Designing a minibinder against NrdI

The site on NrdI from Deinococcus radiodurans poses a mixed chemical problem. It is built mostly from loops, where small polar side chains lie among aromatic rings, a leucine and positive charges. A binder has to cover the oily parts while offering new partners to any polar groups it takes away from water.

The target sequence is: MLRLVYDSLTGNVRHFAETLAAELHVSPMRVQDPAPTDAYLLLTYTFGSGEVPASTRRLLTTHGHLLRGVVASGSYHWGHNFARAADVIAAEYRVPVVAKLNKGGTAADRAAVRRWLLHYAESAPPFPTSCTGEPTPWNAG

The starting binder, 69 residues long, is: QSFSPLEALLPDSEQREFRSLMRRYRRGRASRAAVERMRERLRREMVADGGLSEAEFRRLFREGEEAAA

Here is the predicted structure of the unmutated complex.
Amino acid sequence: MLRLVYDSLTGNVRHFAETLAAELHVSPMRVQDPAPTDAYLLLTYTFGSGEVPASTRRLLTTHGHLLRGVVASGSYHWGHNFARAADVIAAEYRVPVVAKLNKGGTAADRAAVRRWLLHYAESAPPFPTSCTGEPTPWNAG
Amino acid sequence: QSFSPLEALLPDSEQREFRSLMRRYRRGRASRAAVERMRERLRREMVADGGLSEAEFRRLFREGEEAAA
């Protein structure tokens, strides 16, 4: 199961992460908690006009190799810089932007992130599946 | 009316509460004590729980006050 790690300055990201985690029957980790030892989805916020929070940056400096996707909150007020922390992180760590939230996001945002997490779990190959007949074709990535 | 980085970070209900308080304070219809209670509430949330430094919080709150004035 992909870990949920969140960084929150106000209630926006915290409430989103806690609600999502409850829907999935898991416990989220805070960025202040001991660092994750397994792959994780990061839920963070955008500071100022597009900056990655310092606390998020500290985690990524030491544990970015375990990052698999990013969600960031922002404010539509910033226009083109809306939730830009997600874009910065995604480009640097070569992971998808899973969602951009206006402040605390919506139920639709949670549903989209939940769908991505479930799809990720199904797609993450612990082992190839063998067939009794011909192998399934693959697009090698 | 101005926009500030503080208001961009607040949940919508807290943003409305903050702006309402600052307007009432400017018009003499809210006390400085009420403003300080709001400041302390946000400080606990952002510094104690959120990990922002005291100095960064002071700057952020001051800019928010000025923008709302």
């Amino acid at each position: 199961m992909l870990r949920l790690v969140y960084d929150s300055l106000t209630g926006n990201v915290r409430h989103f992460a806690e609600t999502l985690a409850a829907e999935l029957h898991v416990s989220p980790m805070r960025v202040q908690d001991p660092a994750p030892t397994d792959a994780y989805l990061l839920l963070t916020y955008t500071f100022g006009s597009g900056e990655v929070p310092a606390s998020t940056r500290r985690l990524l400096t030491t544990h970015g190799h375990l990052l698999r996707g990013v969600v960031a909150s922002g404010s539509y007020h910033w226009g083109h810089n809306f939730a830009r922390a997600a874009d910065v992180i995604a480009a640097e760590y070569r992971v998808p932007v899973v969602a951009k939230l206006n402040k605390g996001g919506t139920a639709a945002d949670r549903a989209a992130v939940r769908r991505w997490l479930l799809h990720y779990a199904e797609s993450a190959p612990p082992f190839p599946t063998s067939c009794t007949g011909e192998p399934t074709p693959w697009n090698a990535g | 009316q101005s926009f500030s980085p503080l208001e961009a970070l607040l949940p919508d209900s807290e943003q409305r509460e903050f702006r309402s308080l600052m307007r009432r304070y400017r018009r003499g219809r809210a006390s400085r004590a009420a403003v300080e209670r709001m400041r302390e509430r946000l400080r606990r949330e952002m510094v104690a729980d959120g990990g922002l430094s005291e100095a960064e919080f002071r700057r952020l709150f001051r800019e928010g006050e000025e923008a709302a004035a």

Every structure and outcome here comes from computation, and none has been measured in an experiment.

In the starting model, binder helix 1 and its flanking loops lie against target Leu9, Thr10, Asn12, Tyr45, Phe47, His77 and Trp78. Binder Asp12, in helix 2, forms a salt bridge with target Lys103, while helix 3 rests on target Leu9 and Thr10. Each step makes one or more swaps in the running best, which at first is this design.

Carrying D49W, the binder is predicted to be greatly impaired relative to the running best. Binder Asp49, in helix 3, only grazes target Arg30 and Gln32, and with tryptophan there the binder cannot be placed reliably. A bulky ring may fit this polar edge poorly, or the negative charge near the arginine may be missed. The swap is dropped.

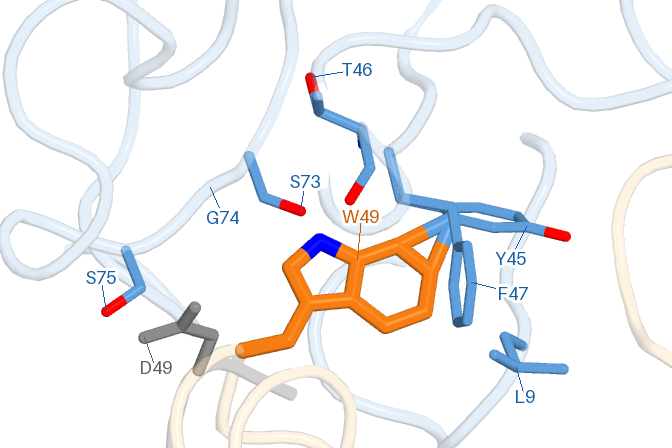
D49W, with the old side chain in gray, the new one in orange and target residues, including Leu9, Tyr45 and Phe47, in blue. Throughout, dashed lines are the polar contacts of just the one model drawn; the text goes by what most predictions agree on, which may be fewer bonds.

With E45Q, the design is expected to be a stronger binder than the running best. Binder Glu45, in helix 3, rests against target Thr10. Glutamine keeps that contact and adds a hydrogen bond to the Thr10 backbone. The side chains are similar in size, but an amide can donate a hydrogen bond and is easier to bury than a carboxylate, which may explain the gain. This becomes the running best.

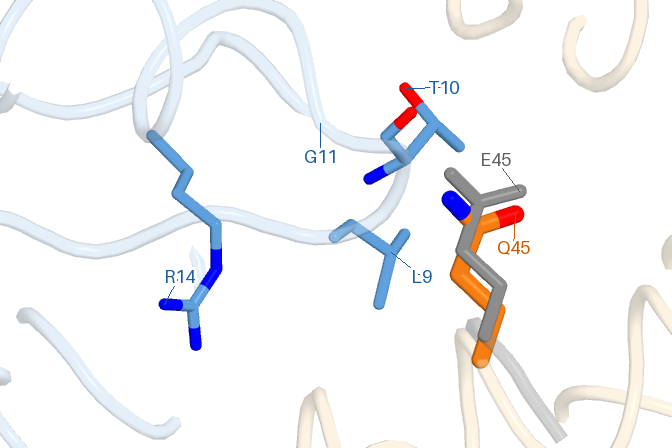
E45Q with target Leu9, Thr10, Gly11 and Arg14.

The computed verdict on P5Q, A8D, S13R and A48V together is improved binding. In binder helix 1, Ala8 leans on target Trp78, whereas Asp8 hydrogen-bonds to target Ser75, His77 and Trp78, a polar cluster well suited to a carboxylate. Binder Gln5 gives up most of the proline's contact with Trp78, and binder Gln15 loses its hydrogen bond to target Lys103. Binder positions 13 and 48 make no lasting contact before or after. Asp8 is a plausible source of the gain, but this step does not isolate it. All four swaps carry forward.

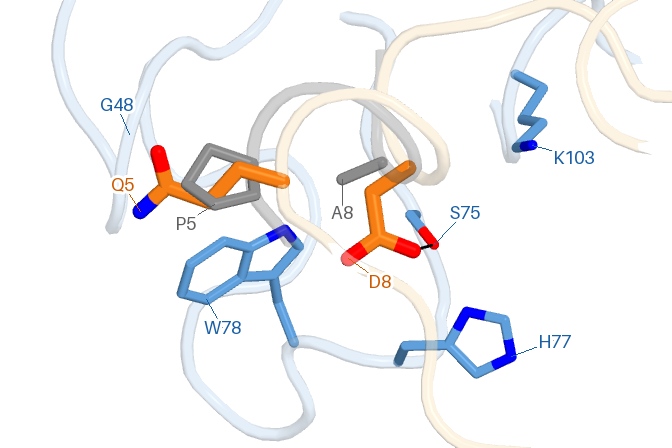
A8D and P5Q with target Gly48, Ser75, His77, Trp78 and Lys103.

What E7Q, D8S, M46Y and L52I do, in the model, is sharply reduce binding. Binder Ser8 keeps the hydrogen bond to target Trp78 but loses those to Ser75 and His77. In helix 3, Tyr46 lacks the methionine's contact with target Leu9, and neighboring Gln45 loses its bond to the target Thr10 backbone. Binder loop position 52 shifts from target Phe47 to target Leu9, while position 7 retains its backbone bond to target Lys103. Some new packing by binder Phe3 and Gln5 apparently cannot compensate, and the set is discarded.

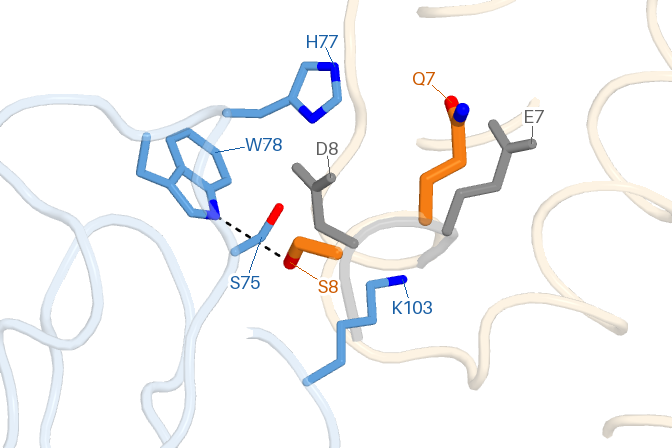
D8S and E7Q with target Ser75, His77, Trp78 and Lys103.

The variant with D12Q, Q45S, G50Q and L52I shows a large loss in predicted affinity. No dependable complex emerges, so only the old contacts offer clues. Neutral Gln12 in the binder cannot form the salt bridge to target Lys103, and Ser45 may be too short to reach the target Thr10 backbone. Binder Gly50, in helix 3, skims target Ser8, Leu9 and Gln32, where a side chain could crowd, and L52I alters a contact with target Phe47. Any of these could contribute, and none is kept.

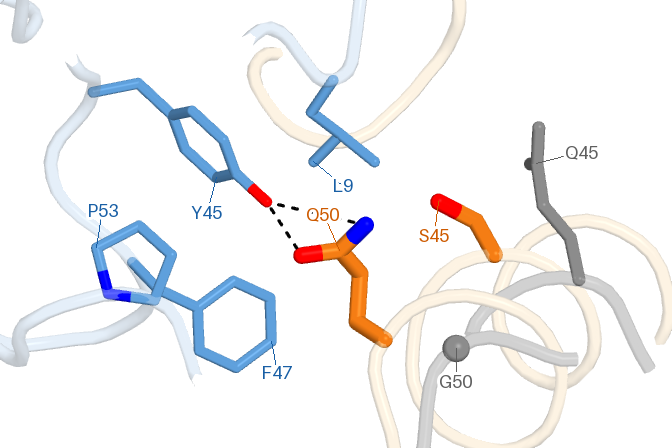
G50Q and Q45S with target Leu9, Tyr45, Phe47 and Pro53.

The modelled binding call for S20R is a probable loss. Binder position 20 lies in helix 2, and neither serine nor arginine there engages the target consistently, so the contacts do not explain the result. The running best keeps its serine.

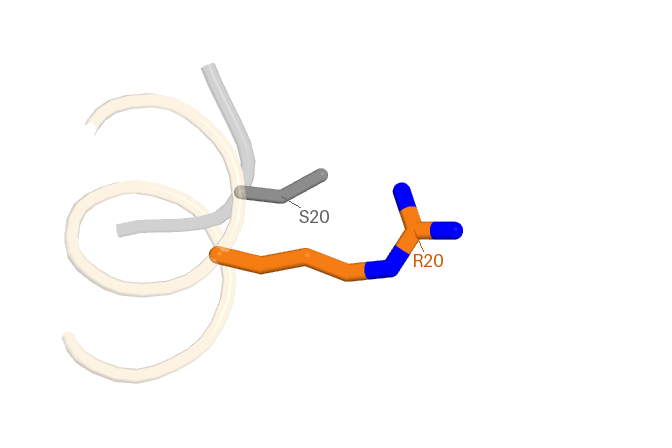
S20R, with no target residue near enough to draw.

Carrying Q1T, the binder is essentially unchanged in predicted binding. Gln1, at the binder's amino terminus, merely brushes target His77, and threonine makes no persistent contact. Binder Asp8 picks up packing against His77 without a clear benefit. The terminus seems to contribute little, and the swap is not retained.

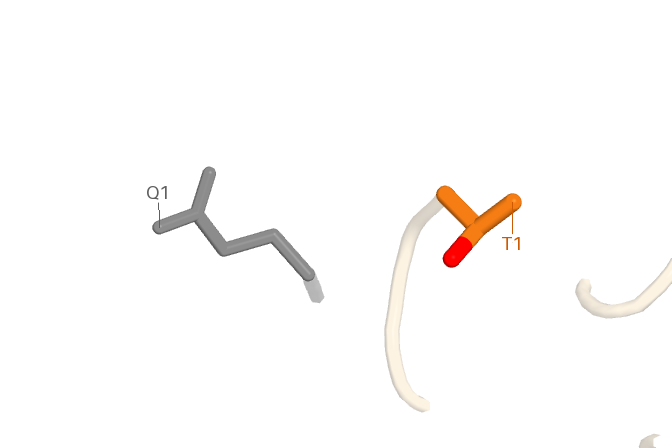
Q1T, with no target residue close enough to be shown.

With E7D, L10H, M46Y and G50T, the design is expected to be a far weaker binder than the running best. Its placement on the target is uncertain. Before the swaps, binder Glu7 and Leu10 hold target Lys103 through backbone hydrogen bonds, and Leu10 also touches target Thr10. New side chains might disturb that backbone arrangement, while the added bulk at binder positions 46 and 50 might crowd the loop bearing target Leu9. These effects cannot be separated, and the running best stands.

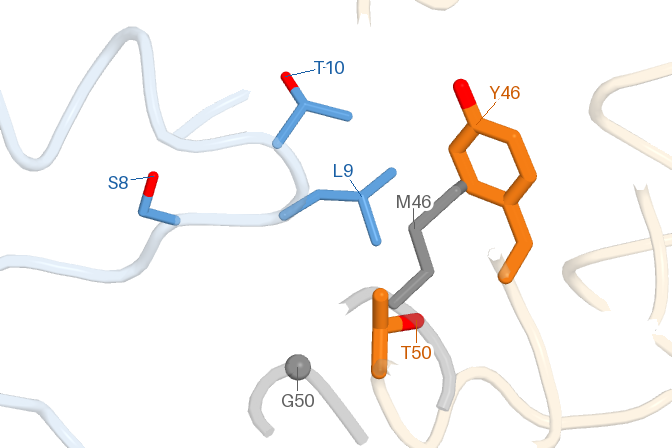
M46Y and G50T with target Ser8, Leu9 and Thr10.

The computed verdict on L9H is greatly reduced binding. The binder's Leu9, in helix 1, nestles against the target's Leu9 and Phe47 while making backbone hydrogen bonds to target Thr10 and Asn12. With histidine, the model finds no convincing arrangement. A flat, polar ring is probably a poor substitute for leucine on this oily patch. Because the swap comes alone, the loss can be assigned to this position, and leucine stays.

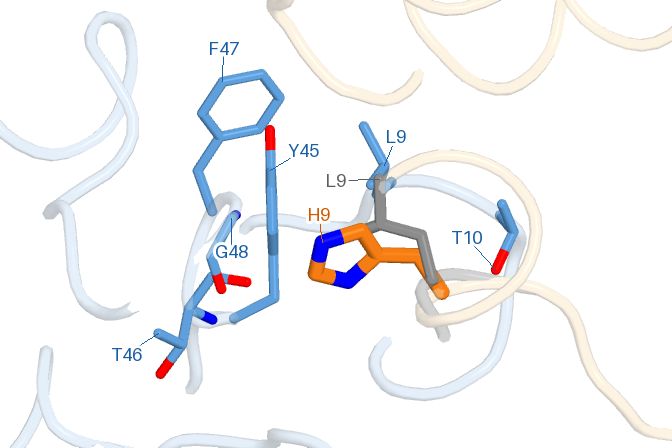
L9H with target residues including Leu9, Thr10, Tyr45 and Phe47.

What F3Q does, basically, is leave predicted binding as it was. Binder Phe3, in the opening loop, lies against target His77. Glutamine preserves that contact and adds a hydrogen bond to it. Further bonds appear from binder Gln5 to the target Gly48 backbone and from binder Gln15 to target Lys103. Such bonds may do little more than replace bonds to water, which would explain why they bring no clear gain. Phe3 remains.

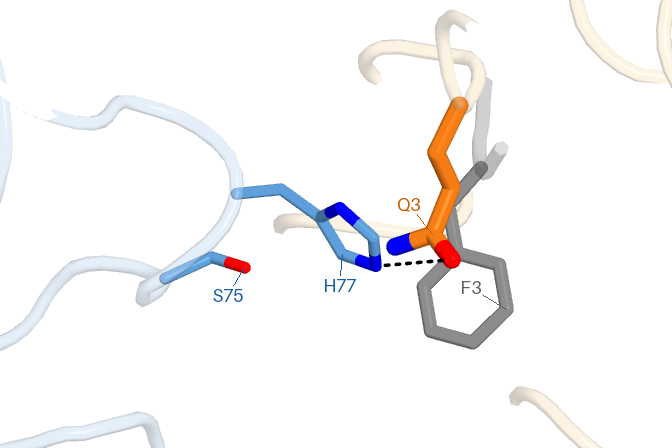
F3Q with target Ser75 and His77.

The variant with E7F, D8A, P11D and L60F, modelled against the target, shows a large loss in affinity. It has no trustworthy bound structure. Binder Ala8 cannot supply the aspartate's side-chain hydrogen bonds, and P11D puts a charge where a rigid loop proline meets target Thr10 and Asn12. Aromatic rings also arrive at binder position 7, beside target Lys103, and at position 60 in helix 4, where leucine touches target Phe47. The blame may be shared, and the set is dropped.

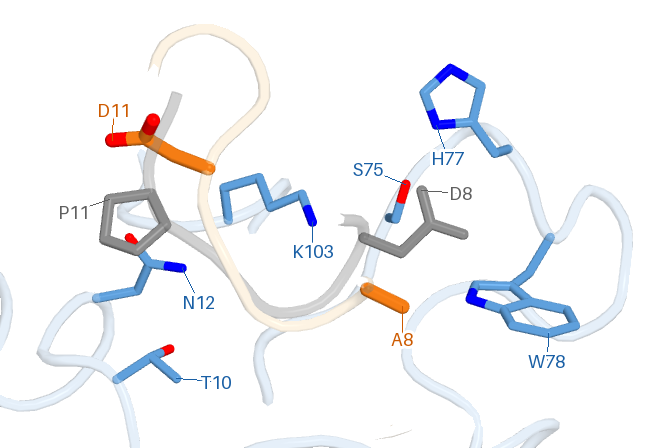
D8A and P11D with target residues including Thr10, Asn12, Ser75 and Trp78.

The predicted binding call for Q15A is a slight gain. Binder Gln15, in helix 2, has only marginal contact with target Lys103 in the running best, and the same holds for alanine. These contacts do not account for the difference, although alanine's preference for helices might help. The swap joins the running best.

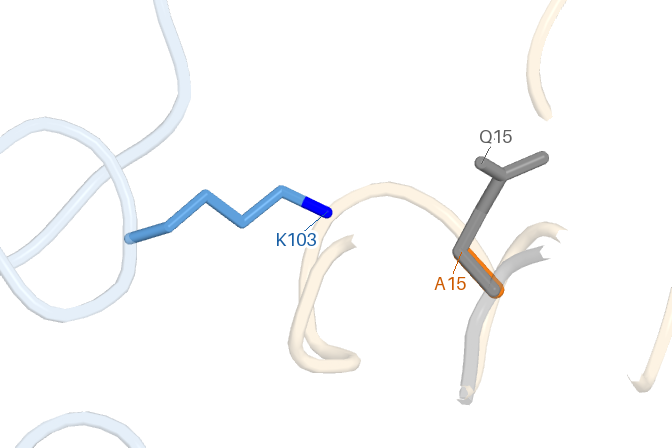
Q15A with target Lys103.

Carrying F3R, M46Y, D49S and R59E, the binder is predicted to be severely impaired. The model cannot settle on a placement. In the running best, binder Asp49 now makes a salt bridge and a backbone hydrogen bond with target Arg30, and serine cannot keep the charge pairing. F3R brings a positive charge beside target His77, M46Y alters the packing on target Leu9 and Thr10, and R59E reverses a helix 4 charge at the fringe of target Phe47. M46Y again accompanies a large loss, but again with other swaps. None carries forward.

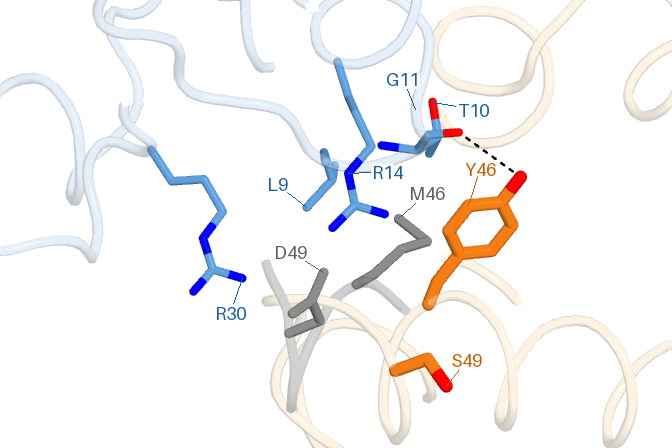
M46Y and D49S with target Leu9, Thr10, Gly11, Arg14 and Arg30.

With A67V, the design is expected to bind about as well as the running best. Binder position 67, late in helix 4, has no sustained contact with the target as alanine or as valine, which fits the neutral result. Alanine stays.

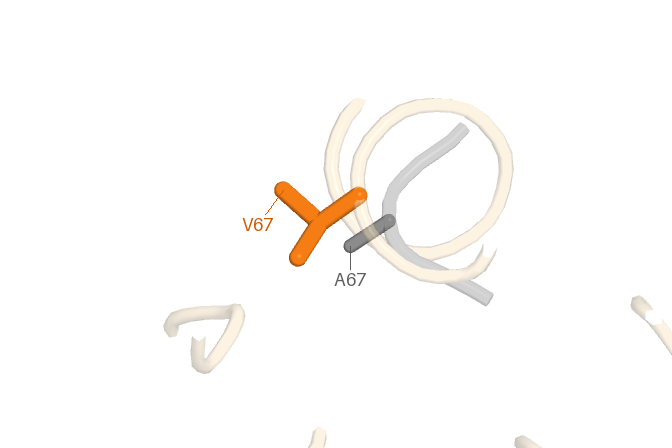
A67V, with no target residue within drawing range.

The best design overall carries P5Q, A8D, S13R, Q15A, E45Q and A48V. It is predicted to bind far better than the start, with a confidently modelled interface.

Its sequence is: QSFSQLEDLLPDREAREFRSLMRRYRRGRASRAAVERMRERLRRQMVVDGGLSEAEFRRLFREGEEAAA

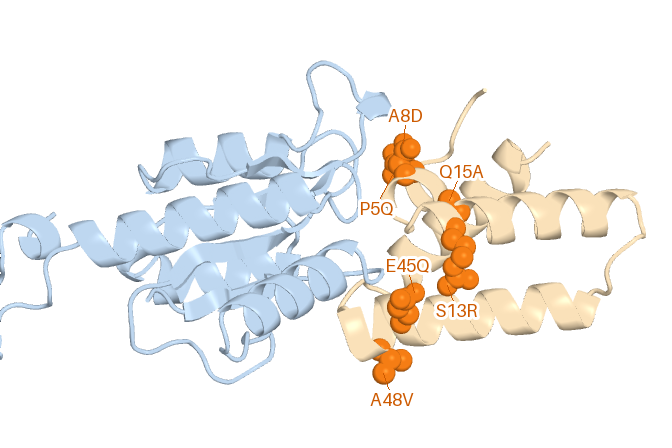
The whole final complex, with the target in pale blue, the binder in pale orange and side chains that differ from the start as orange spheres.

The predictions favor a binder that pairs hydrophobic packing with well-placed polar groups. Single swaps support leucine over histidine at binder position 9, against target Leu9 and Phe47, and glutamine over glutamate at 45, bonding to the target Thr10 backbone. They also support aspartate over tryptophan at 49, near target Arg30, and slightly favor alanine at 15.

Contacts and grouped swaps suggest the rest, with less certainty. Binder Asp8 suits target Ser75, His77 and Trp78, while binder Asp12 and the backbone at positions 7 and 10 hold target Lys103. The binder's nonpolar Leu10, Pro11 and Met46 cover the loop around target Thr10, and its Leu52 and Leu60 cover target Phe47. Binder positions 1, 3 and 67 tolerate the swaps tried. The predictions argue against a polar ring at 9 and a bulky ring at 49 and, more tentatively, against added bulk at 46 or 50 and removal of the carboxylate at 8 or 12.